Researcher: The target is DUF1844 domain-containing protein, with this sequence: MITSLGRFDNLGEASVGEIELERDFIRDSLEVLRGTGQISNDAFLDAGTIQGGLSLLLSLISQGISEEEAAIQLNSLKQRANSLEEKYPGLDEKIEKIRR

The starting minibinder is: SKPLSAKEVLKFAEEILEAAKATTDQNKLDFLVAFAYSLVDLIDEYLSRKTGDKKALKKIKNYLRNIIKKAKNVEEAMKKIIKWIKKNL

Computed backbone of the complex, before any changes:
């Protein structure tokens, strides 16, 4: 998940479409990892809040929220992704293996 | 462009509720639970801009998270949270 959010250094460098694609990739990856027993239900729910935060960010952007507000939400998600990797070591690599 | 307001919070809450009504897929419903927790985090952040009372903020956050945890399903949780948003935000 760190790698997914690292693709968005700021909103000036990312389109809505790129955020949607990454959100959908995270969703699909978490379904696979839980469905194959590679992550727990707790990890699925906790990591799912990153997918939820991206969906929230897209909702806010569609409603015309300022770039400053969008950056606040994106930075919060990046910090959550770092904490998530500490709580579930190897989660980012498991997701990136699916991308490959 | 505009600052974050209660309108955006309510809109996302309503989007979660409508999505919950529209599906019986358990994977989708489980993601909507995660969306509900993301909404509570947004509410906490929104309120933290308006008050420095950290005890009150923690109590509200725990209350809203408990609604999600104890609800029969995410649809019932979101009905309660939307009612709370309309009354308190």
């Amino acid at each position: 998940m760190i790698t997914s959010l690292g693709r968005f250094d700021n909103l000036g460098e990312a389109s809505v479409g790129e955020i949607e694609l990454e959100r959908d990739f995270i969703r699909d990856s978490l379904e696979v990892l839980r469905g194959t027993g590679q992550i727990s239900n707790d990890a699925f729910l906790d990591a799912g809040t990153i997918q939820g935060g991206l969906s929230l960010l897209l909702s806010l952007i569609s409603q015309g929220i300022s770039e400053e507000e969008a950056a606040i939400q994106l930075n919060s998600l990046k910090q959550r992704a770092n904490s998530l990797e500490e709580k579930y070591p190897g989660l980012d690599e498991k997701i990136e293996k699916i991308r490959r | 462009s505009k600052p974050l307001s209660a309108k955006e919070v309510l809109k996302f809450a309503e989007e979660i509720l409508e999505a919950a009504k529209a599906t019986t897929d358990q994977n989708k419903l489980d993601f909507l639970v995660a969306f509900a927790y993301s909404l509570v985090d947004l509410i906490d952040e929104y309120l933290s801009r308006k008050t420095g009372d950290k005890k009150a903020l923690k109590k509200i956050k725990n209350y809203l998270r408990n609604i999600i945890k104890k609800a029969k399903n995410v649809e019932e949780a979101m009905k309660k949270i939307i009612k709370w948003i309309k009354k308190n935000l």

Modeller: All the structures and binding outcomes here are computed predictions, not measurements.

Researcher: Does Asn27→Glu, in the binder's second helix, leave binding intact?

Modeller: No, it is predicted to impair binding severely. Asn27 rests against the target's Glu31 and hydrogen-bonds to its Arg34. Glutamate loses that bond and brings a negative charge close to Glu31, and both effects probably hurt. The starting design remains the parent, the best design so far, on which the next variant is built.

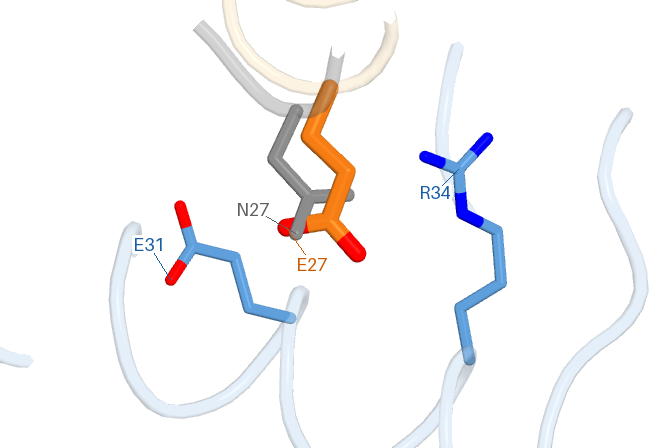
Asn27→Glu beside target Glu31 and Arg34, with the old side chain gray, the new one orange and the target's residues blue. In every panel, a dashed line is a polar contact in that particular model; only those that persist from model to model count as bonds in the text.

Researcher: In what direction, if any, would Lys2→Leu move binding?

Modeller: Sharply downward, in the prediction. Lys2, in the binder's opening loop, hydrogen-bonds to the backbone of target Gln63, while its own backbone pairs with that of target Ser66. Leucine instead touches target Gly64 and makes a backbone bond there, and binder Leu4 loses contact with target Glu69. The loop seems to settle less favorably, so Lys2 stays.

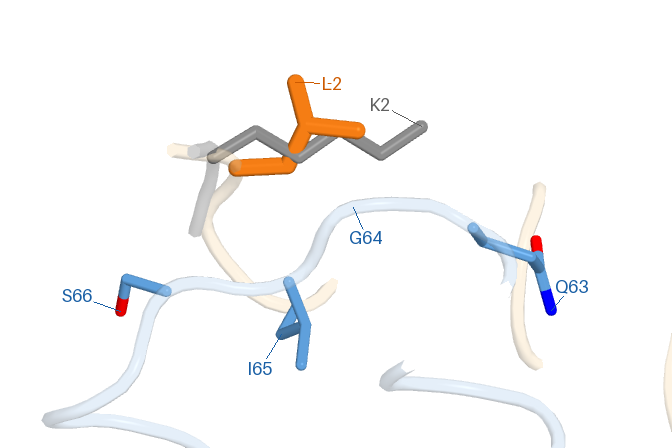
Lys2→Leu with target Gln63, Gly64, Ile65 and Ser66.

Researcher: What happens to binding if we go with Glu8→Met?

Modeller: Predicted binding improves greatly. Glu8, in the binder's first helix, lies against target Leu60 and Gln63. Methionine keeps those contacts and also reaches target Ile65, while elsewhere binder Asp30 gains contact with target Phe44. A flexible, nonpolar side chain plausibly suits the leucine and isoleucine patch better than a carboxylate, which is costly to take out of water. This variant becomes the parent.

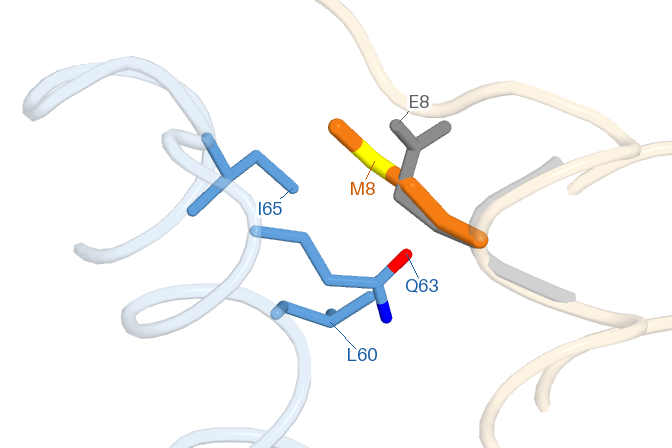
Glu8→Met with target Leu60, Gln63 and Ile65.

Researcher: Following Asn27→Arg, how does the binder compare with that parent?

Modeller: It is predicted to bind worse. Arginine forms a salt bridge with target Glu31 but gives up asparagine's hydrogen bond to target Arg34. Matching one neighbor's charge apparently does not make up for losing the other neighbor, and the parent keeps Asn27.

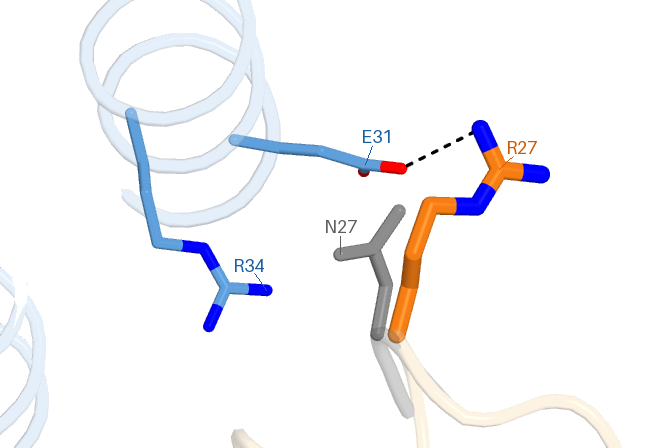
Asn27→Arg with target Glu31 and Arg34.

Researcher: Imagine a variant that differs from the parent only by Arg49→Met. How would its affinity compare?

Modeller: Its computed affinity is much lower. Arg49, late in the binder's second helix, forms a salt bridge with target Glu69, whereas uncharged methionine finds no lasting partner. Binder Leu4 also comes away from target Leu60 and Ile65, and binder Asp30 from target Phe44. The charge pair may therefore help seat the binder more widely. Arg49 stays.

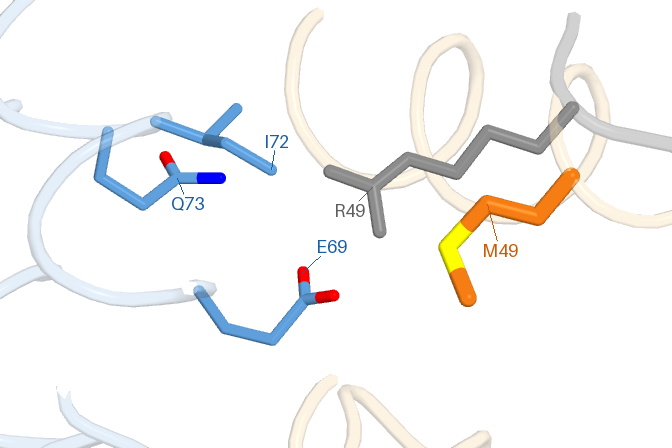
Arg49→Met with target Glu69, Ile72 and Gln73.

Researcher: Does binding survive Leu4→Glu intact?

Modeller: No, modelled binding is far weaker. In the parent, Leu4 extends from the opening loop to target Leu60, Ile65 and Glu69. Glutamate holds no stable contact there, likely because a greasy surface beside an acid is a poor home for a negative charge. Binder Ser1 loses target Ser66, and binder Lys2 loses its backbone bonds to target Gly64 and Ser66. The binder's Phe12 and Phe35 pick up contacts, evidently too little compensation, so the replacement is dropped.

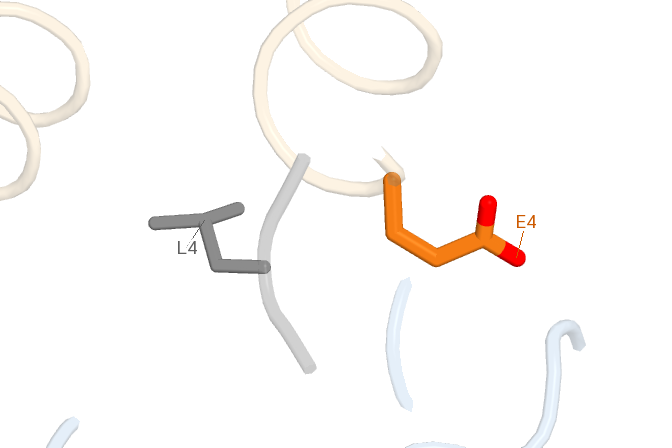
Leu4→Glu, with the old binder laid onto the new pose and no target residue near enough to be drawn.

Researcher: Which way, if any, would Ser1→Ala move binding?

Modeller: Neither way; predicted binding stays about level. The binder's first residue leans on target Ser66 as either serine or alanine, which suggests that its hydroxyl adds little. The parent keeps Ser1.

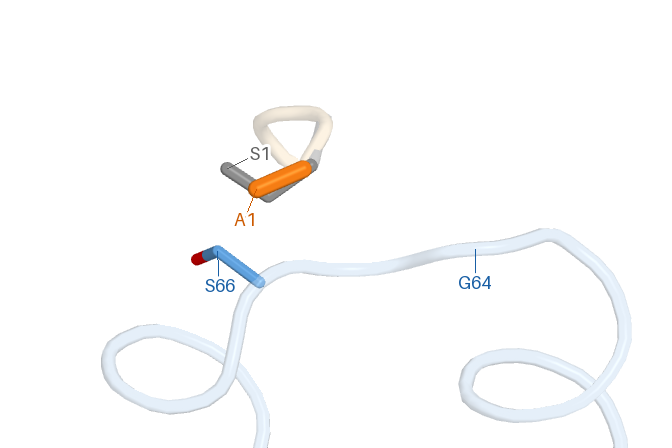
Ser1→Ala with target Gly64 and Ser66.

Researcher: What happens if we go with Lys2→Leu now that the parent carries Met8?

Modeller: Binding is predicted to get weaker. In this parent, Lys2 makes backbone hydrogen bonds with target Gly64 and Ser66. Leucine preserves them and adds a contact with Gly64, so the contacts do not explain the decline. Lysine is favored in both backgrounds and remains.

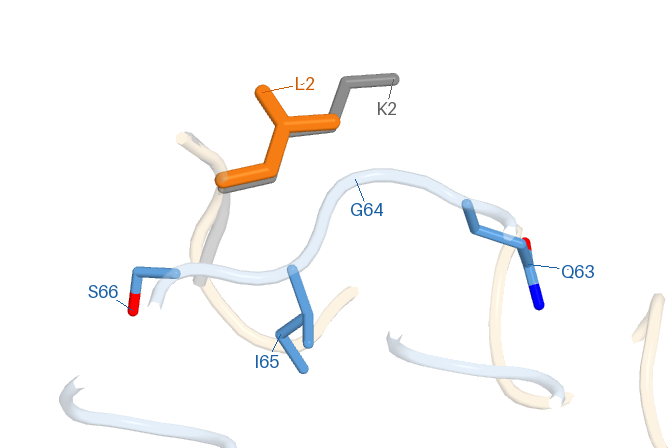
Lys2→Leu with target Gln63, Gly64, Ile65 and Ser66.

Researcher: After Ser38→Val, how does the binder compare with the parent?

Modeller: It is expected to bind better. Ser38, midway along the binder's second helix, hydrogen-bonds to the backbone of target Thr49 and touches target Gly52. Valine trades that bond for packing against Thr49, Gly52 and Leu56 of the target. Glycine leaves a shallow hollow on a helix, and a small, branched, nonpolar side chain probably fills it better.

Elsewhere, binder Phe31 gains contact with target Gln51, binder Asp25 comes near the like-charged target Glu31, and binder Leu4 leaves target Leu60 and Ile65. This variant, carrying Met8 and Val38, becomes the parent.

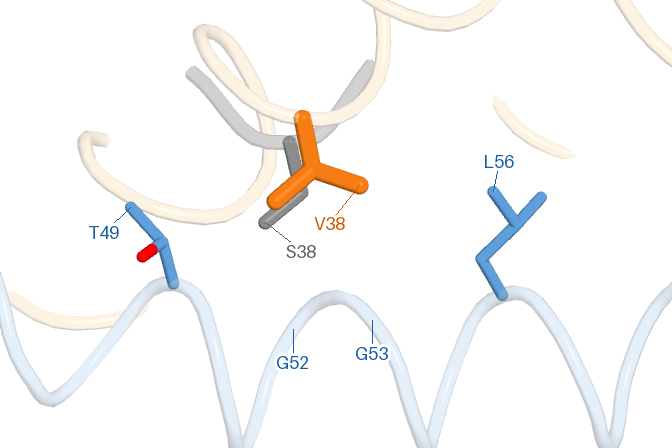
Ser38→Val with target Thr49, Gly52, Gly53 and Leu56.

Researcher: Suppose the only difference from this parent is Met8→Gln. How would affinity compare?

Modeller: Predicted affinity is lower. Glutamine still meets target Leu60 and Gln63 but, like the original glutamate, misses Ile65. Binder Phe31 also loses target Gln51, and binder Asp25 moves away from target Glu31. Since glutamine is neutral, methionine's advantage seems to go beyond removing a charge. Met8 stays.

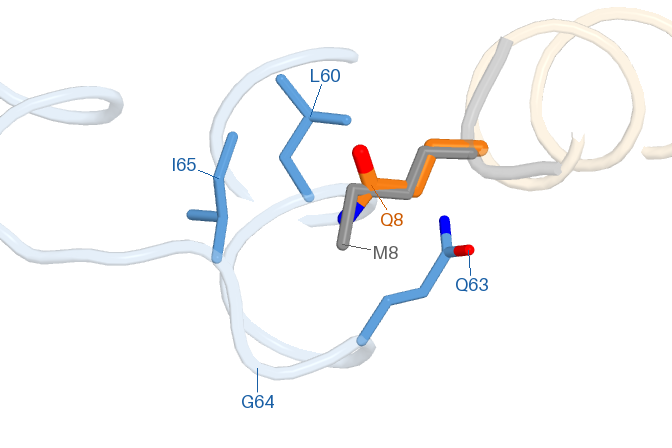
Met8→Gln with target Leu60, Gln63, Gly64 and Ile65.

Researcher: Does Asn27→Thr leave binding intact?

Modeller: Yes, it is essentially untouched in the prediction. Threonine reproduces asparagine's contact with target Glu31 and its hydrogen bond to target Arg34, although binder Phe31 slips off target Gln51. Set beside glutamate and arginine, this suggests that the position suits a small, neutral, polar residue that can bond to Arg34. With no clear gain, Asn27 remains.

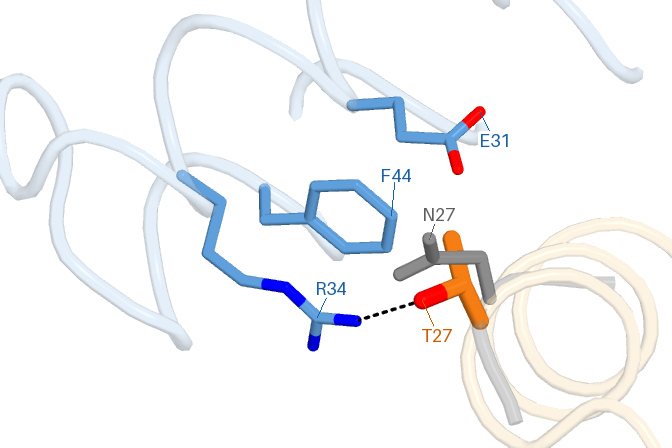
Asn27→Thr with target Glu31, Arg34 and Phe44.

Researcher: In what direction, if any, would Lys11→His shift binding?

Modeller: Computed binding stays roughly where it is. Lys11, in the binder's first helix, lies against target Gln63, and histidine does likewise. Binder Asp25 is no longer close to target Glu31, without evident benefit. The parent is unchanged.

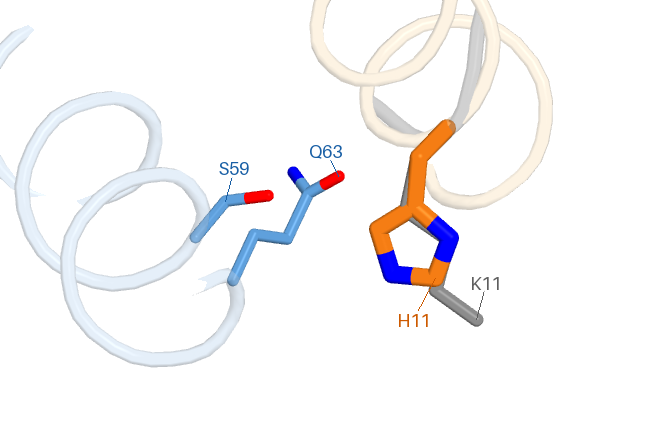
Lys11→His with target Ser59 and Gln63.

Researcher: What happens to binding with Met8→His?

Modeller: Very little; it is predicted to be about the same. Histidine covers target Leu60, Gln63 and Ile65, just as methionine does. Both reach Ile65, while the less favored glutamate and glutamine do not, so that reach may matter more than being strictly nonpolar. The parent retains Met8.

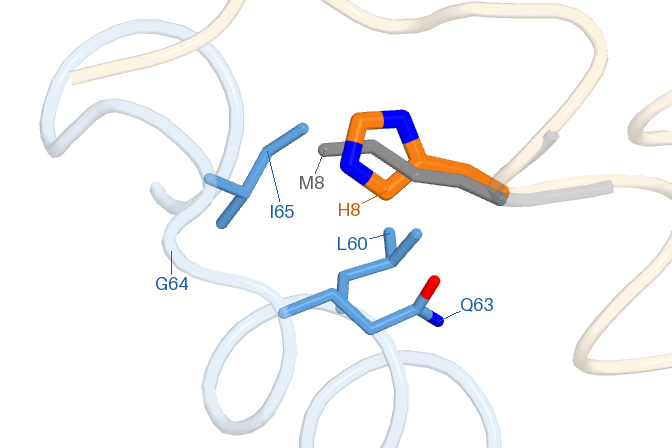
Met8→His with target Leu60, Gln63, Gly64 and Ile65.

Researcher: Following Lys11→Leu, how does the variant compare with the parent?

Modeller: It is modelled to bind comparably. Leucine takes over lysine's contact with target Gln63, and binder Asp25 again moves clear of target Glu31. Lysine, histidine and leucine all serve, so this contact apparently needs no particular charge. Lys11 stays.

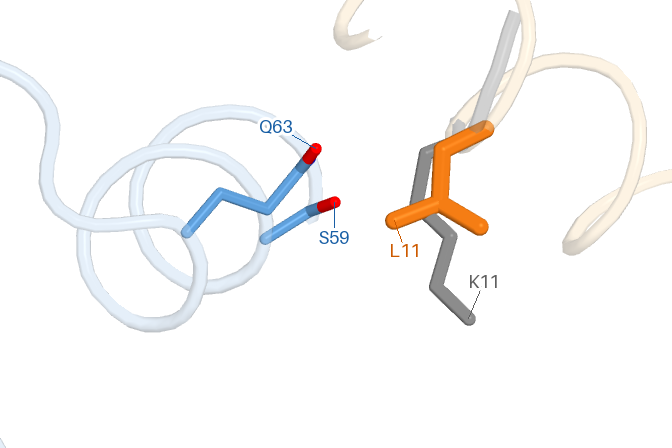
Lys11→Leu with target Ser59 and Gln63.

Researcher: Picture the parent with only Arg49→Lys. How would its affinity compare?

Modeller: Its expected affinity is roughly unchanged. Lysine maintains the salt bridge to target Glu69, and binder Asp25 parts from target Glu31 here too. Given the large loss with methionine, the positive charge looks more important than arginine's particular shape. Arg49 is kept.

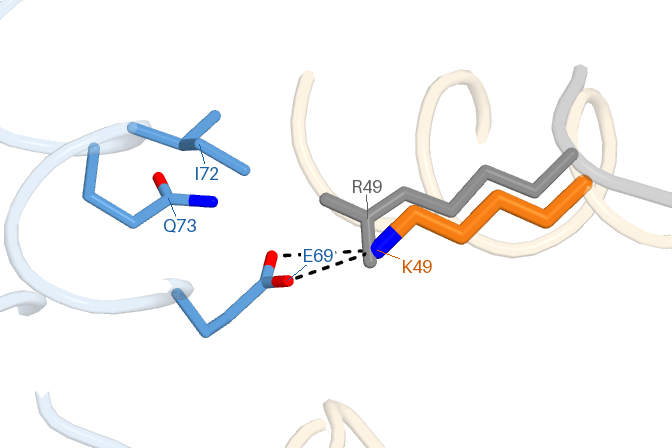
Arg49→Lys with target Glu69, Ile72 and Gln73.

Researcher: Is binding left intact by Glu45→Lys?

Modeller: Yes, predicted binding is about the same. Glu45, in the binder's second helix, hydrogen-bonds to target Gln73 but sits near the negative charge of target Glu69. Lysine only grazes the target's Ile72, Gln73 and Ser76. Losing a bond and relieving a repulsion may roughly cancel, and the replacement is not carried forward.

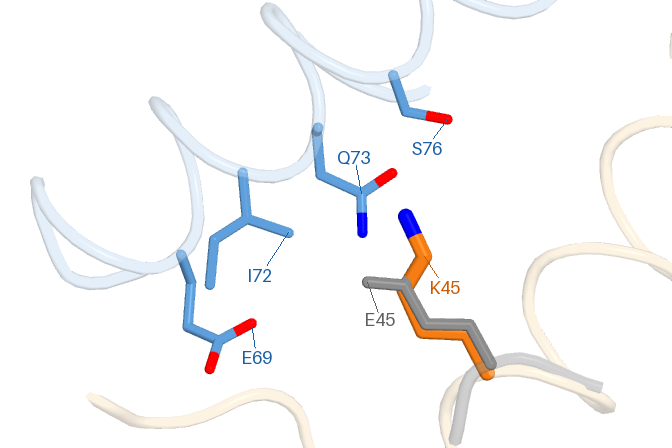
Glu45→Lys with target Glu69, Ile72, Gln73 and Ser76.

Researcher: Which design ranks best overall?

Modeller: The variant with Glu8→Met and Ser38→Val. It is predicted to bind far better than the starting design, and its interface is modelled with confidence. Its sequence is: SKPLSAKMVLKFAEEILEAAKATTDQNKLDFLVAFAYVLVDLIDEYLSRKTGDKKALKKIKNYLRNIIKKAKNVEEAMKKIIKWIKKNL

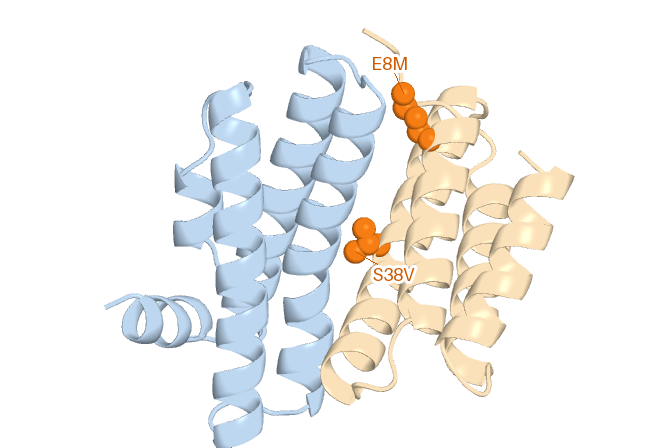
The whole final complex, with the target pale blue, the binder pale orange and the binder's Met8 and Val38 side chains as orange spheres.

Researcher: What does this target want from a binder?

Modeller: The predictions favor nonpolar packing flanked by specific polar partners. At binder position 8 they favor methionine or histidine, reaching target Ile65 as well as Leu60 and Gln63. At 38 they prefer valine to serine over target Gly52. Position 27 does best with asparagine or threonine bonding to target Arg34, and 49 with arginine or lysine facing target Glu69. In the binder's opening loop, Lys2 and Leu4 are favored, while positions 1, 11 and 45 tolerate the replacements tried.

The modelled interface also rests on packing by binder Phe12, Phe31, Ala34, Phe35 and Leu42, a hydrogen bond from binder Glu15 to target Ser59, and salt bridges from binder Asp30 and Asp41 to target Arg34 and Arg80, respectively. No variant tests those positions.

The predictions argue against leucine at binder position 2, glutamate at 4, glutamate or glutamine at 8, glutamate or arginine at 27, and trading the positive charge at 49 for methionine.